The target is a DUF2384 domain-containing protein from Alphaproteobacteria.

Target sequence: MQRAVVSLGTRWELTDDEMAVLLGGVSVRTYARWKVGQLGRAGIDTAARMSNLMGIHKALRLLFKDAARGYGWIKRENTTFGGKTALDVMLGGQLTDLMRVRSYLDTVRGAW

Starting antibody Fv, with heavy (HC) and light (LC) chains each numbered sequentially: VH: QVQLQESGPGLVKPSETLSLTCTVSGFSVSTGWLHWVRQAPGKGLEWLGVIIALSFIEYNTPFTSRLTISVDTSKNQFSLKLSSVTAADTAVYYCARRKRDQPWHWGQGTLVTVSS VL: EIVLTQSPDFQSVTPKEKVTITCRASQSVSSSLHWYQQKPDQSPKLLIKHASTLVSGIPSRFSGSGSGTDFTLTINSLEAEDAATYYCQQSSYISVTFGQGTKLEIK

The predicted pose of the binder on its target:
Amino acid sequence: MQRAVVSLGTRWELTDDEMAVLLGGVSVRTYARWKVGQLGRAGIDTAARMSNLMGIHKALRLLFKDAARGYGWIKRENTTFGGKTALDVMLGGQLTDLMRVRSYLDTVRGAW
Amino acid sequence: QVQLQESGPGLVKPSETLSLTCTVSGFSVSTGWLHWVRQAPGKGLEWLGVIIALSFIEYNTPFTSRLTISVDTSKNQFSLKLSSVTAADTAVYYCARRKRDQPWHWGQGTLVTVSS
Amino acid sequence: EIVLTQSPDFQSVTPKEKVTITCRASQSVSSSLHWYQQKPDQSPKLLIKHASTLVSGIPSRFSGSGSGTDFTLTINSLEAEDAATYYCQQSSYISVTFGQGTKLEIK
Repeated sequence: MQRAVVSLGTRWELTDDEMAVLLGGVSVRTYARWKVGQLGRAGIDTAARMSNLMGIHKALRLLFKDAARGYGWIKRENTTFGGKTALDVMLGGQLTDLMRVRSYLDTVRGAW
Repeated sequence: QVQLQESGPGLVKPSETLSLTCTVSGFSVSTGWLHWVRQAPGKGLEWLGVIIALSFIEYNTPFTSRLTISVDTSKNQFSLKLSSVTAADTAVYYCARRKRDQPWHWGQGTLVTVSS
Repeated sequence: EIVLTQSPDFQSVTPKEKVTITCRASQSVSSSLHWYQQKPDQSPKLLIKHASTLVSGIPSRFSGSGSGTDFTLTINSLEAEDAATYYCQQSSYISVTFGQGTKLEIK
């Protein structure tokens, strides 16, 4: 899971600071070590955050044929988020912020 | 009885904004995938874009800079605005709804002519 | 973007003949391909859903086949009322594309 999350952070073009916020209990230095293959144990909260990030990624891959459009989606303004981007919501720092974005995408897929 | 009906001005001047409304019945605009499609005279069907769950929007690439799709839940309507129109935007415009693997429900279409 | 290429663009046909129209997708769409008939001044009418499923109320002379990238619409015994333009449509993702259309005329 950690390797997949590191790859996702790169594909989303996020900074180490941004990824540390998304992961919660992971410092910028710890994330930098993950990026070079020095993986460690993730706490329960960080594991739940990684699961939600992968869930968001999976939902976007099911919606968009072009993977790059899916990767770019988190940076598009959205009226459901009051004109903020999904990334802005996710950077609120709470696990529930990630769950809100994941729940929104599940609703979009469920409208199908 | 799912129904969709397009409405709006039949004539729009060049460089202005084309604005259409789809009034729906038999479902809420919060459900299904809500599409706009157009067809220029003598030409094929062209997908313009979709709105899902009131706010998830995807446009066909040529239209991303000019096209806005929006929803009015209080009137159970969804709308299209196409800015900076030219004669090439003259077409019959259709709204349509898709729910899962069911056949699409189409409006009857409305002709919009772009002319001075 | 998934491009759908139909063949032929136009065909003049005699009643009671068998007509075959093809649709080729630039990438696999599995079975998420649909066939529409459109007559002048009318909305498109769905004939075949999911490559091969005949829609209720459509005459049995219409049939569809194919999967992945290559699809065929067949009219087994053409009737005069079948003069129309036919479109394939893919719906594998939120973005939708249509084939360019095949116009059938009666001799």

All structures and effects on binding described here come from computation, and none was measured in an experiment.

The first variant makes two changes to the starting template, HC Gly32Phe and HC Trp33Phe, both in CDR-H1. The glycine forms a backbone hydrogen bond with target Ala111, and the tryptophan rests against target Leu63 and Trp112. This variant is predicted to bind worse. It cannot be placed reliably on the target, so contacts do not show which change is responsible. The template stays.

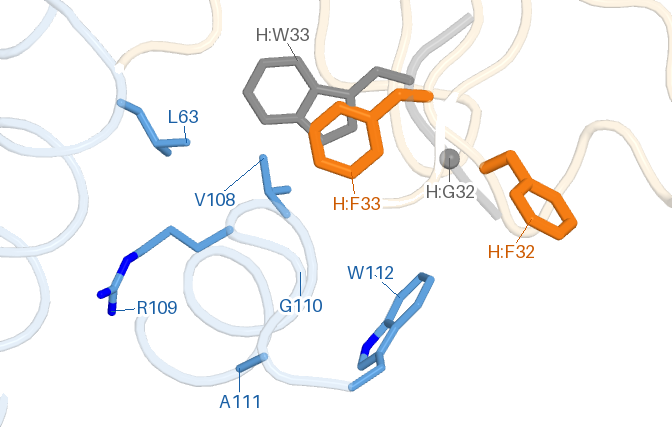
HC Gly32Phe and Trp33Phe near target Leu63, Ala111 and Trp112, with old side chains gray, new ones orange and target residues blue. Only one of the repeated predictions is pictured each time, with dashes for its possible hydrogen bonds; a bond that most other predictions lack is treated as absent in the text.

Next, HC Gly32Arg is paired with HC Asp101Leu in CDR-H3. The glycine has its backbone bond to target Ala111, while the aspartate only grazes target Trp112. Predicted binding is about the same, and neither change is kept. The arginine and leucine merely brush those same residues. HC Trp33 gains a hydrogen bond to the backbone of target Val108, and HC Ala53 loses its packing there. Both changed positions seem peripheral enough to accept quite different side chains.

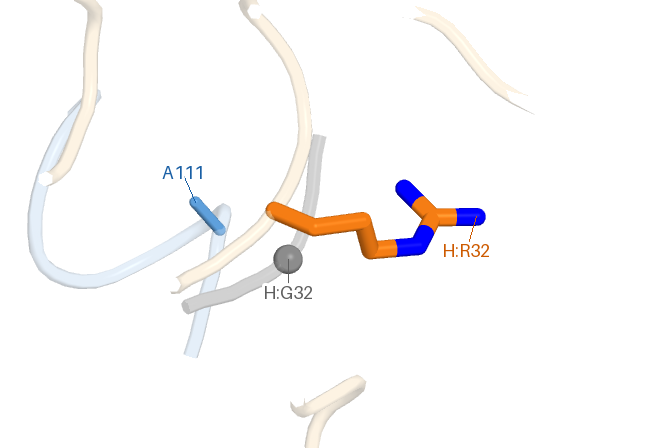
HC Gly32Arg beside target Ala111.

HC Phe56Trp enlarges a CDR-H2 ring that sits among target Leu63, Phe64, Trp73, Tyr104 and Val108, its backbone hydrogen bonded to that tyrosine. The change is predicted to weaken binding greatly and is dropped. No dependable bound arrangement emerges, but a plausible inference is that this hydrophobic pocket fits a phenyl ring too closely to admit an indole.

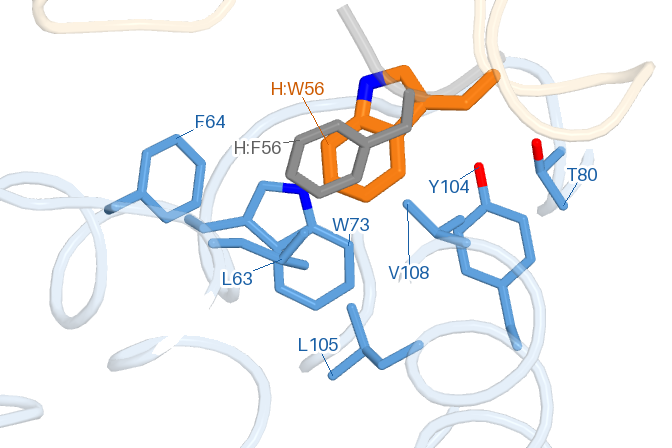
HC Phe56Trp among target Leu63, Phe64, Trp73, Tyr104 and Val108.

In CDR-H3, HC Arg98His replaces an arginine that lies against target Trp112. Binding is predicted to be essentially unchanged, so the template keeps arginine. The shorter histidine finds no lasting contact. The HC Gly32 bond to target Ala111 goes, as does the packing of HC Trp33 and Ala53 against target Leu63 and Val108, respectively, while HC Ser55 gains a hydrogen bond to target Asn78. The contacts do not explain why these losses cost so little.

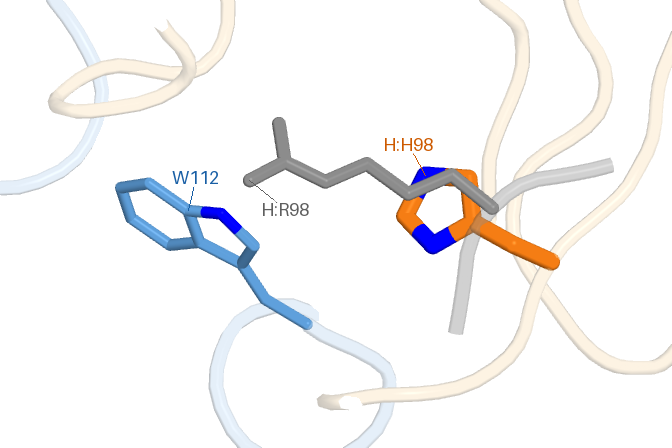
HC Arg98His beside target Trp112.

HC Phe56Tyr and HC Arg98Ser together alter the ring in the target's hydrophobic pocket and the arginine against target Trp112. The variant is predicted to bind far worse and is set aside. Its position on the target is uncertain. Since histidine was tolerated at HC 98, suspicion falls on the tyrosine, whose hydroxyl would be costly to bury without a partner, though the serine may contribute.

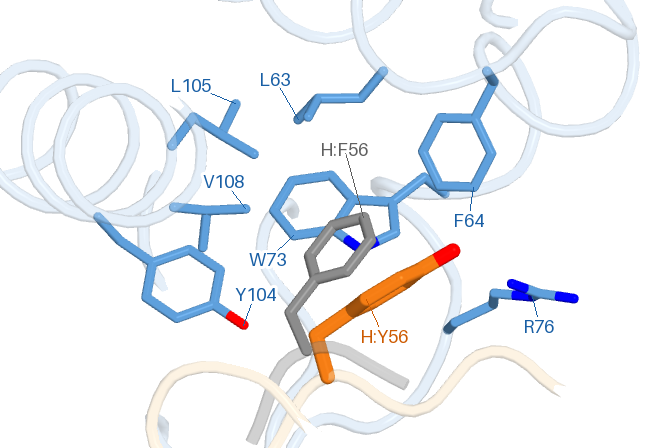
HC Phe56Tyr with target Leu63, Phe64, Trp73, Arg76 and Tyr104.

HC Lys99Glu and HC Asp101Glu make CDR-H3 more acidic. The lysine lightly touches target Ala111 and Trp112, and the aspartate skims the latter. The prediction shows no appreciable change in binding, and the template stands. Neither glutamate holds a steady contact, and the HC Gly32 bond to target Ala111 and the HC Ala53 contact with target Val108 disappear. The replaced side chains probably contribute little.

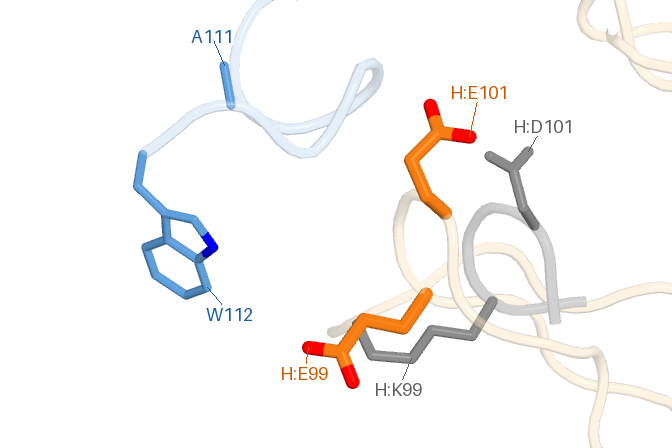
HC Lys99Glu and Asp101Glu near target Ala111 and Trp112.

HC Trp33Ala and HC Ala53Leu move bulk from CDR-H1 to CDR-H2. The tryptophan contacts target Leu63 and Trp112, and the alanine contacts target Val108. Together the changes are predicted to strengthen binding greatly, and this variant becomes the template. HC Leu53 spans target Thr107, Val108 and Ala111 along a helix. HC Ala33 still meets target Trp112, which now also packs against HC His35 and Ile52 and forms a hydrogen bond with the backbone of LC Ser91. The HC Gly32 bond to target Ala111 and the LC Ile94 contact with target Phe64 are lost. Removing the binder's indole may let the target's tryptophan settle between the chains while leucine covers the helix, but neither change can be credited alone.

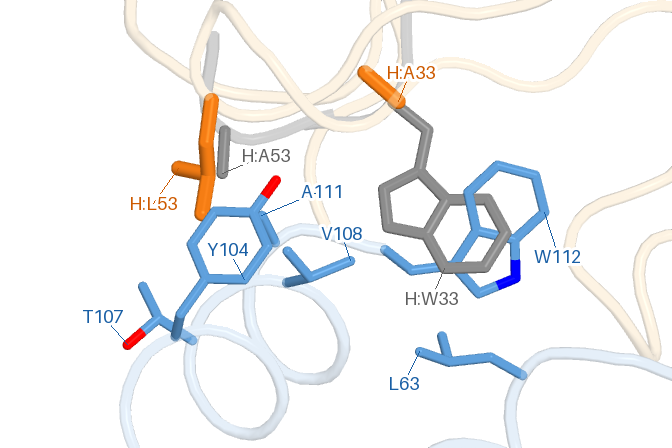
HC Trp33Ala and Ala53Leu with target Leu63, Thr107, Val108, Ala111 and Trp112.

The next variant carries HC Leu54Ile and HC Glu58Arg, both in CDR-H2. The leucine hardly reaches target Thr79, whereas the glutamate leans on target Phe64 and forms salt bridges with target Arg69 and Arg76. It is predicted to bind much worse and is not kept. No trustworthy complex is obtained. Charge reversal is the likelier cause, since it would put a positive side chain beside the target's arginines, although it is not tested separately.

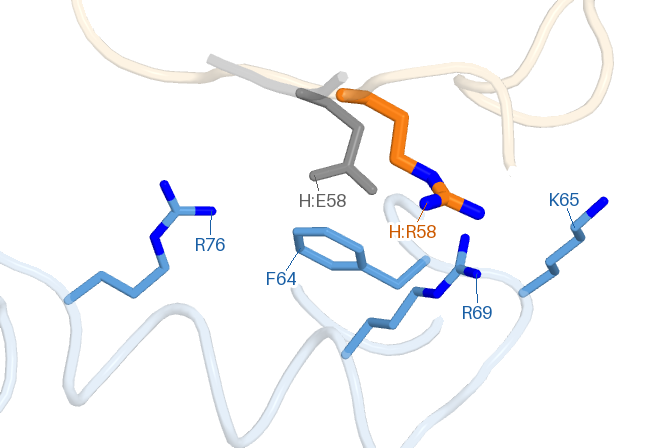
HC Glu58Arg near target Phe64, Arg69 and Arg76.

LC Ser95Trp puts a large ring in CDR-L3, where the serine has no consistent target contact. Predicted binding weakens sharply, so serine stays. The tryptophan does reach target Leu63, Phe64 and Lys65, and HC Asn60 gains a hydrogen bond to that lysine. However, the HC Glu58 salt bridge to target Arg76, the HC His35 packing against target Trp112 and the LC Gln27 hydrogen bond to target Lys65 all vanish. The added bulk appears to shift the target away from more valuable interactions.

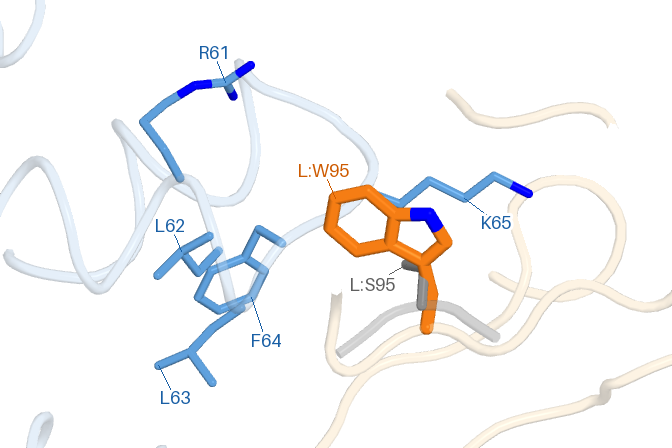
LC Ser95Trp near target Leu63, Phe64 and Lys65, with the old binder overlaid on the new pose.

HC Phe56Tyr is now combined with HC Arg98Asn. The phenylalanine fills its hydrophobic pocket, and in this template the arginine only brushes target Ala111 and Trp112. The pair is predicted to bind far worse and is discarded. The binding geometry is unresolved. Both tyrosine variants also alter HC 98, but alongside the tryptophan result they suggest a pocket that is selective for phenylalanine.

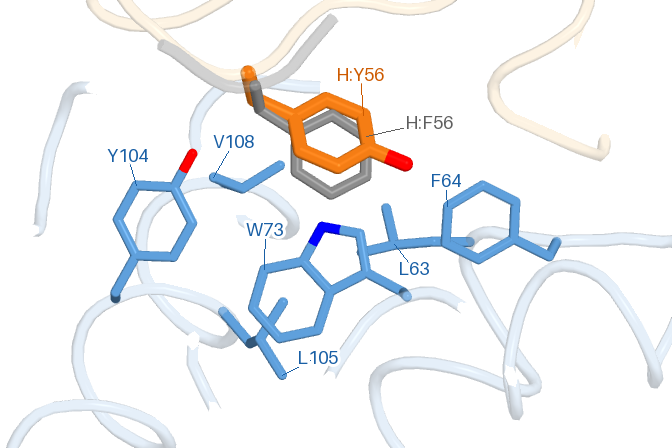
HC Phe56Tyr among target Leu63, Phe64, Trp73, Tyr104 and Val108.

HC Arg98His comes next with LC Ser92Leu in CDR-L3. The arginine has glancing contact with target Ala111 and Trp112, as the serine does with target Leu62. This variant is predicted to bind better, and both changes enter the template. The histidine packs against target Trp112, and HC Arg100 gains a backbone-to-backbone hydrogen bond with target Ala111. The leucine only skims target Leu62 and Trp112. Histidine made no difference in the starting design, so the gain may depend on the remodelled surroundings of target Trp112, on the leucine, or on both.

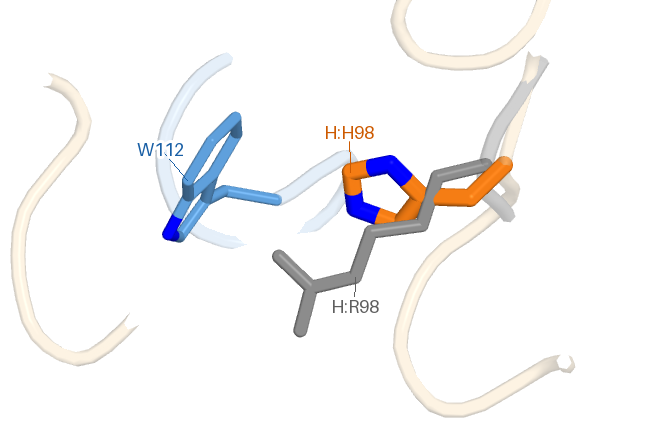
HC Arg98His next to target Trp112.

HC Ile52Met exchanges a branched CDR-H2 side chain, which touches target Val108 and Trp112, for a flexible one. Predicted binding holds about level, and isoleucine is retained. Methionine contacts the same residues, suggesting that hydrophobic coverage matters more here than exact shape.

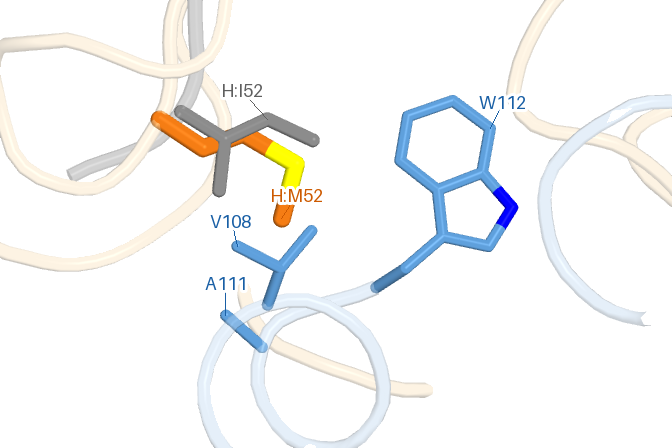
HC Ile52Met with target Val108, Ala111 and Trp112.

In CDR-L1, LC Gln27Tyr replaces a glutamine that both hydrogen bonds to and lies along target Lys65. The change is predicted to strengthen binding and is carried forward. Tyrosine keeps the packing without the hydrogen bond, and framework residue HC Thr61 gains a hydrogen bond to target Arg69. A flat ring may cover the lysine's aliphatic stretch better, while an exposed hydrogen bond, competing with water, is often cheap to lose.

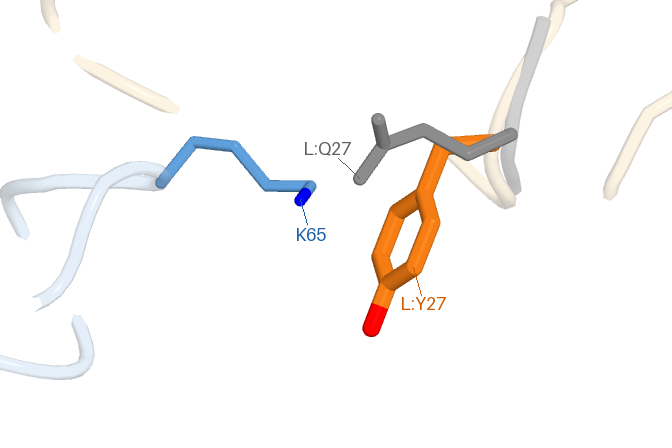
LC Gln27Tyr beside target Lys65.

LC Tyr93Glu swaps an acid for a CDR-L3 ring that lies across target Leu62, Leu63, Phe64 and Lys65. The variant is predicted to bind much worse, and tyrosine stays. Glutamate still touches target Lys65 and hydrogen bonds to the target backbone there and at Asp66. LC Leu92 also reaches the lysine and LC Ser95 bonds to target Arg69, but LC Ser91 loses its bond to target Trp112. The new polar contacts apparently cannot replace broad aromatic coverage of a hydrophobic patch.

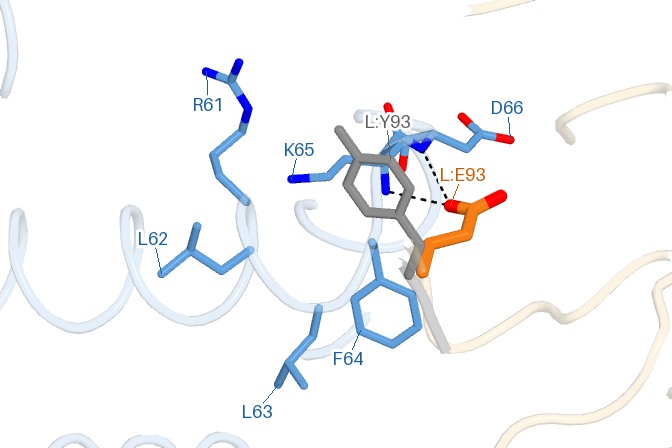
LC Tyr93Glu along target residues Arg61 to Asp66.

HC His98Val and LC Val96Met change CDR-H3 and CDR-L3 residues that both pack against target Trp112, with the histidine now also hydrogen bonded to its backbone. A large weakening of binding is predicted, and the template is unchanged. HC Val98 scarcely reaches target Ala111 and Trp112, and LC Met96 makes no stable contact. HC His35 also loses the tryptophan, although LC Ile94 regains target Phe64. The enclosure around target Trp112 seems to loosen, through either change or both.

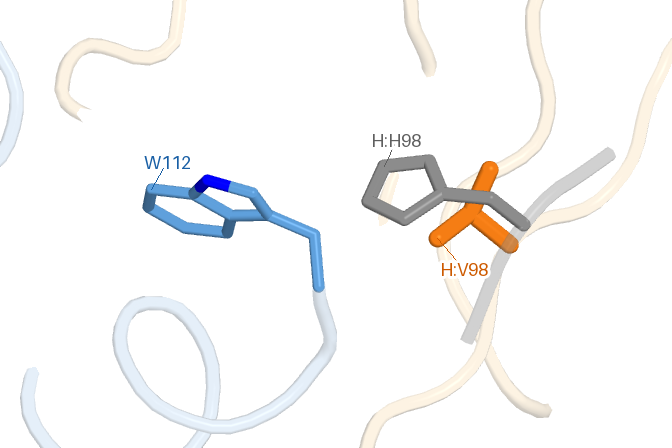
HC His98Val beside target Trp112.

LC Ser91Gln lengthens a CDR-L3 residue whose backbone hydrogen bonds to target Trp112. It is predicted to bind about as well as the template and is not adopted. Glutamine preserves the bond and adds packing against the tryptophan. The useful interaction here probably belongs to the main chain, which either residue supplies.

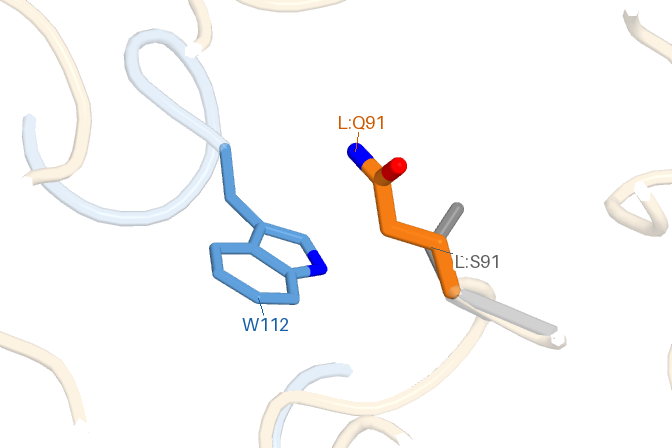
LC Ser91Gln beside target Trp112.

HC Leu54Gly removes a CDR-H2 side chain that only just reaches target Thr79. The variant is predicted to bind better and becomes the template. Glycine has the same marginal contact, so the interface contacts do not explain the gain. Its backbone freedom might ease the turn between HC Leu53 and Phe56, but that is conjecture.

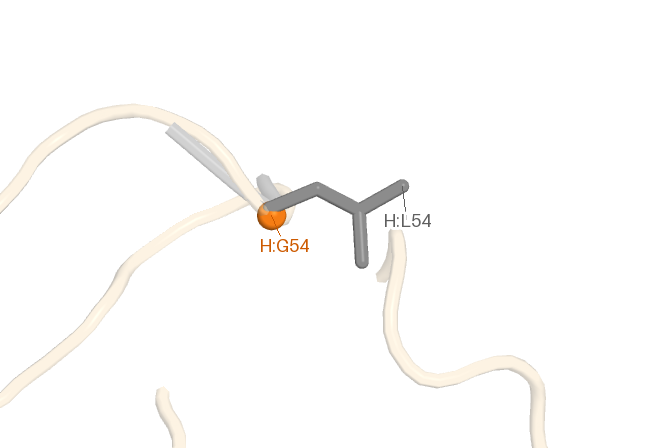
HC Leu54Gly, with no target residue near enough to be drawn.

HC Leu53Tyr and HC Glu58Met alter both sides of that turn. The leucine covers target Thr107, Val108 and Ala111, and the glutamate touches target Phe64 while pairing with target Arg69 and Arg76. These changes are predicted to weaken binding greatly, and neither is kept. Tyrosine retains only target Thr107, and methionine rests against target Phe64 and Arg69 without salt bridges. HC Arg100 gains packing with target Trp112, while HC Phe56 loses a contact with target Leu105. Poorer helix coverage and lost charge pairing could each contribute.

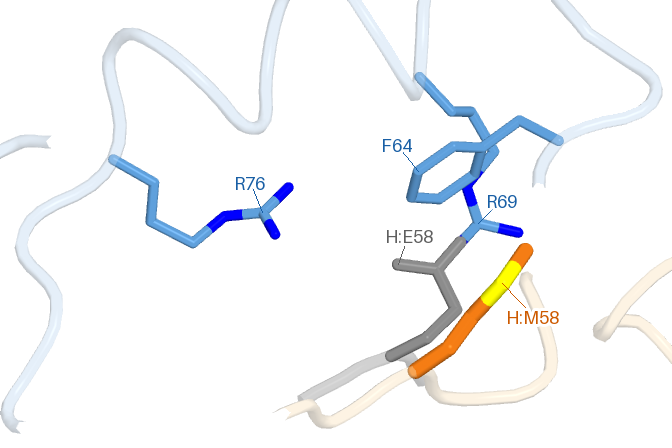
HC Glu58Met near target Phe64, Arg69 and Arg76.

The best design overall carries HC Trp33Ala, Ala53Leu, Leu54Gly and Arg98His, with LC Gln27Tyr and Ser92Leu. It is predicted to bind far better than the start, and its interface is modelled with confidence.

Final sequences: VH: QVQLQESGPGLVKPSETLSLTCTVSGFSVSTGALHWVRQAPGKGLEWLGVIILGSFIEYNTPFTSRLTISVDTSKNQFSLKLSSVTAADTAVYYCARHKRDQPWHWGQGTLVTVSS VL: EIVLTQSPDFQSVTPKEKVTITCRASYSVSSSLHWYQQKPDQSPKLLIKHASTLVSGIPSRFSGSGSGTDFTLTINSLEAEDAATYYCQQSLYISVTFGQGTKLEIK

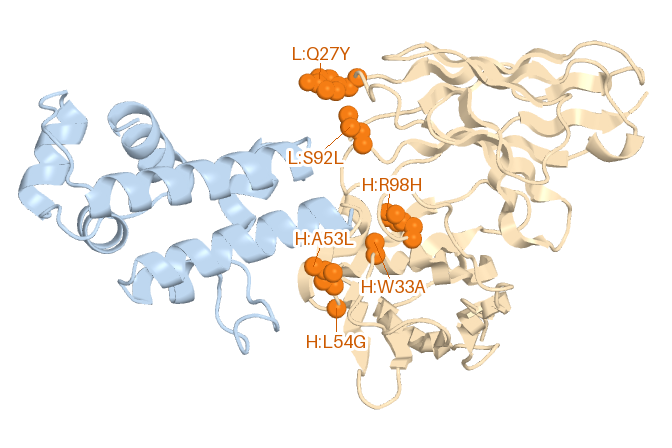
The whole final complex, with the target pale blue, the binder pale orange and side chains that differ from the start as orange spheres.

The predictions favor a binder with closely fitted hydrophobic side chains and a well-placed acid. HC 56 is best as phenylalanine, in the pocket formed by target Leu63, Phe64, Trp73, Tyr104, Leu105 and Val108. Beside it, glutamate at HC 58 pairs with target Arg69 and Arg76. Leucine at HC 53 and isoleucine or methionine at HC 52 cover the helix around target Val108. Tyrosine suits both LC 93, over the target stretch from Leu62 to Lys65, and LC 27, against that lysine.

Target Trp112 is best accommodated by a small residue at HC 33, with HC His35, HC His98 and LC Val96 around it, although the changes supporting this came in pairs. Backbone hydrogen bonds from LC Ser91, LC Ile94 and HC Arg100 complete this region, and glycine is favored at HC 54 for reasons that remain unclear.

The predictions argue against a larger ring at HC 56, bulk at LC 95 and an acid at LC 93. Paired changes also caution against tyrosine at HC 53 or 56, removing or reversing the charge at HC 58, and disturbing HC His98 and LC Val96 together. Added contacts are a poor guide when they displace ones that already fit.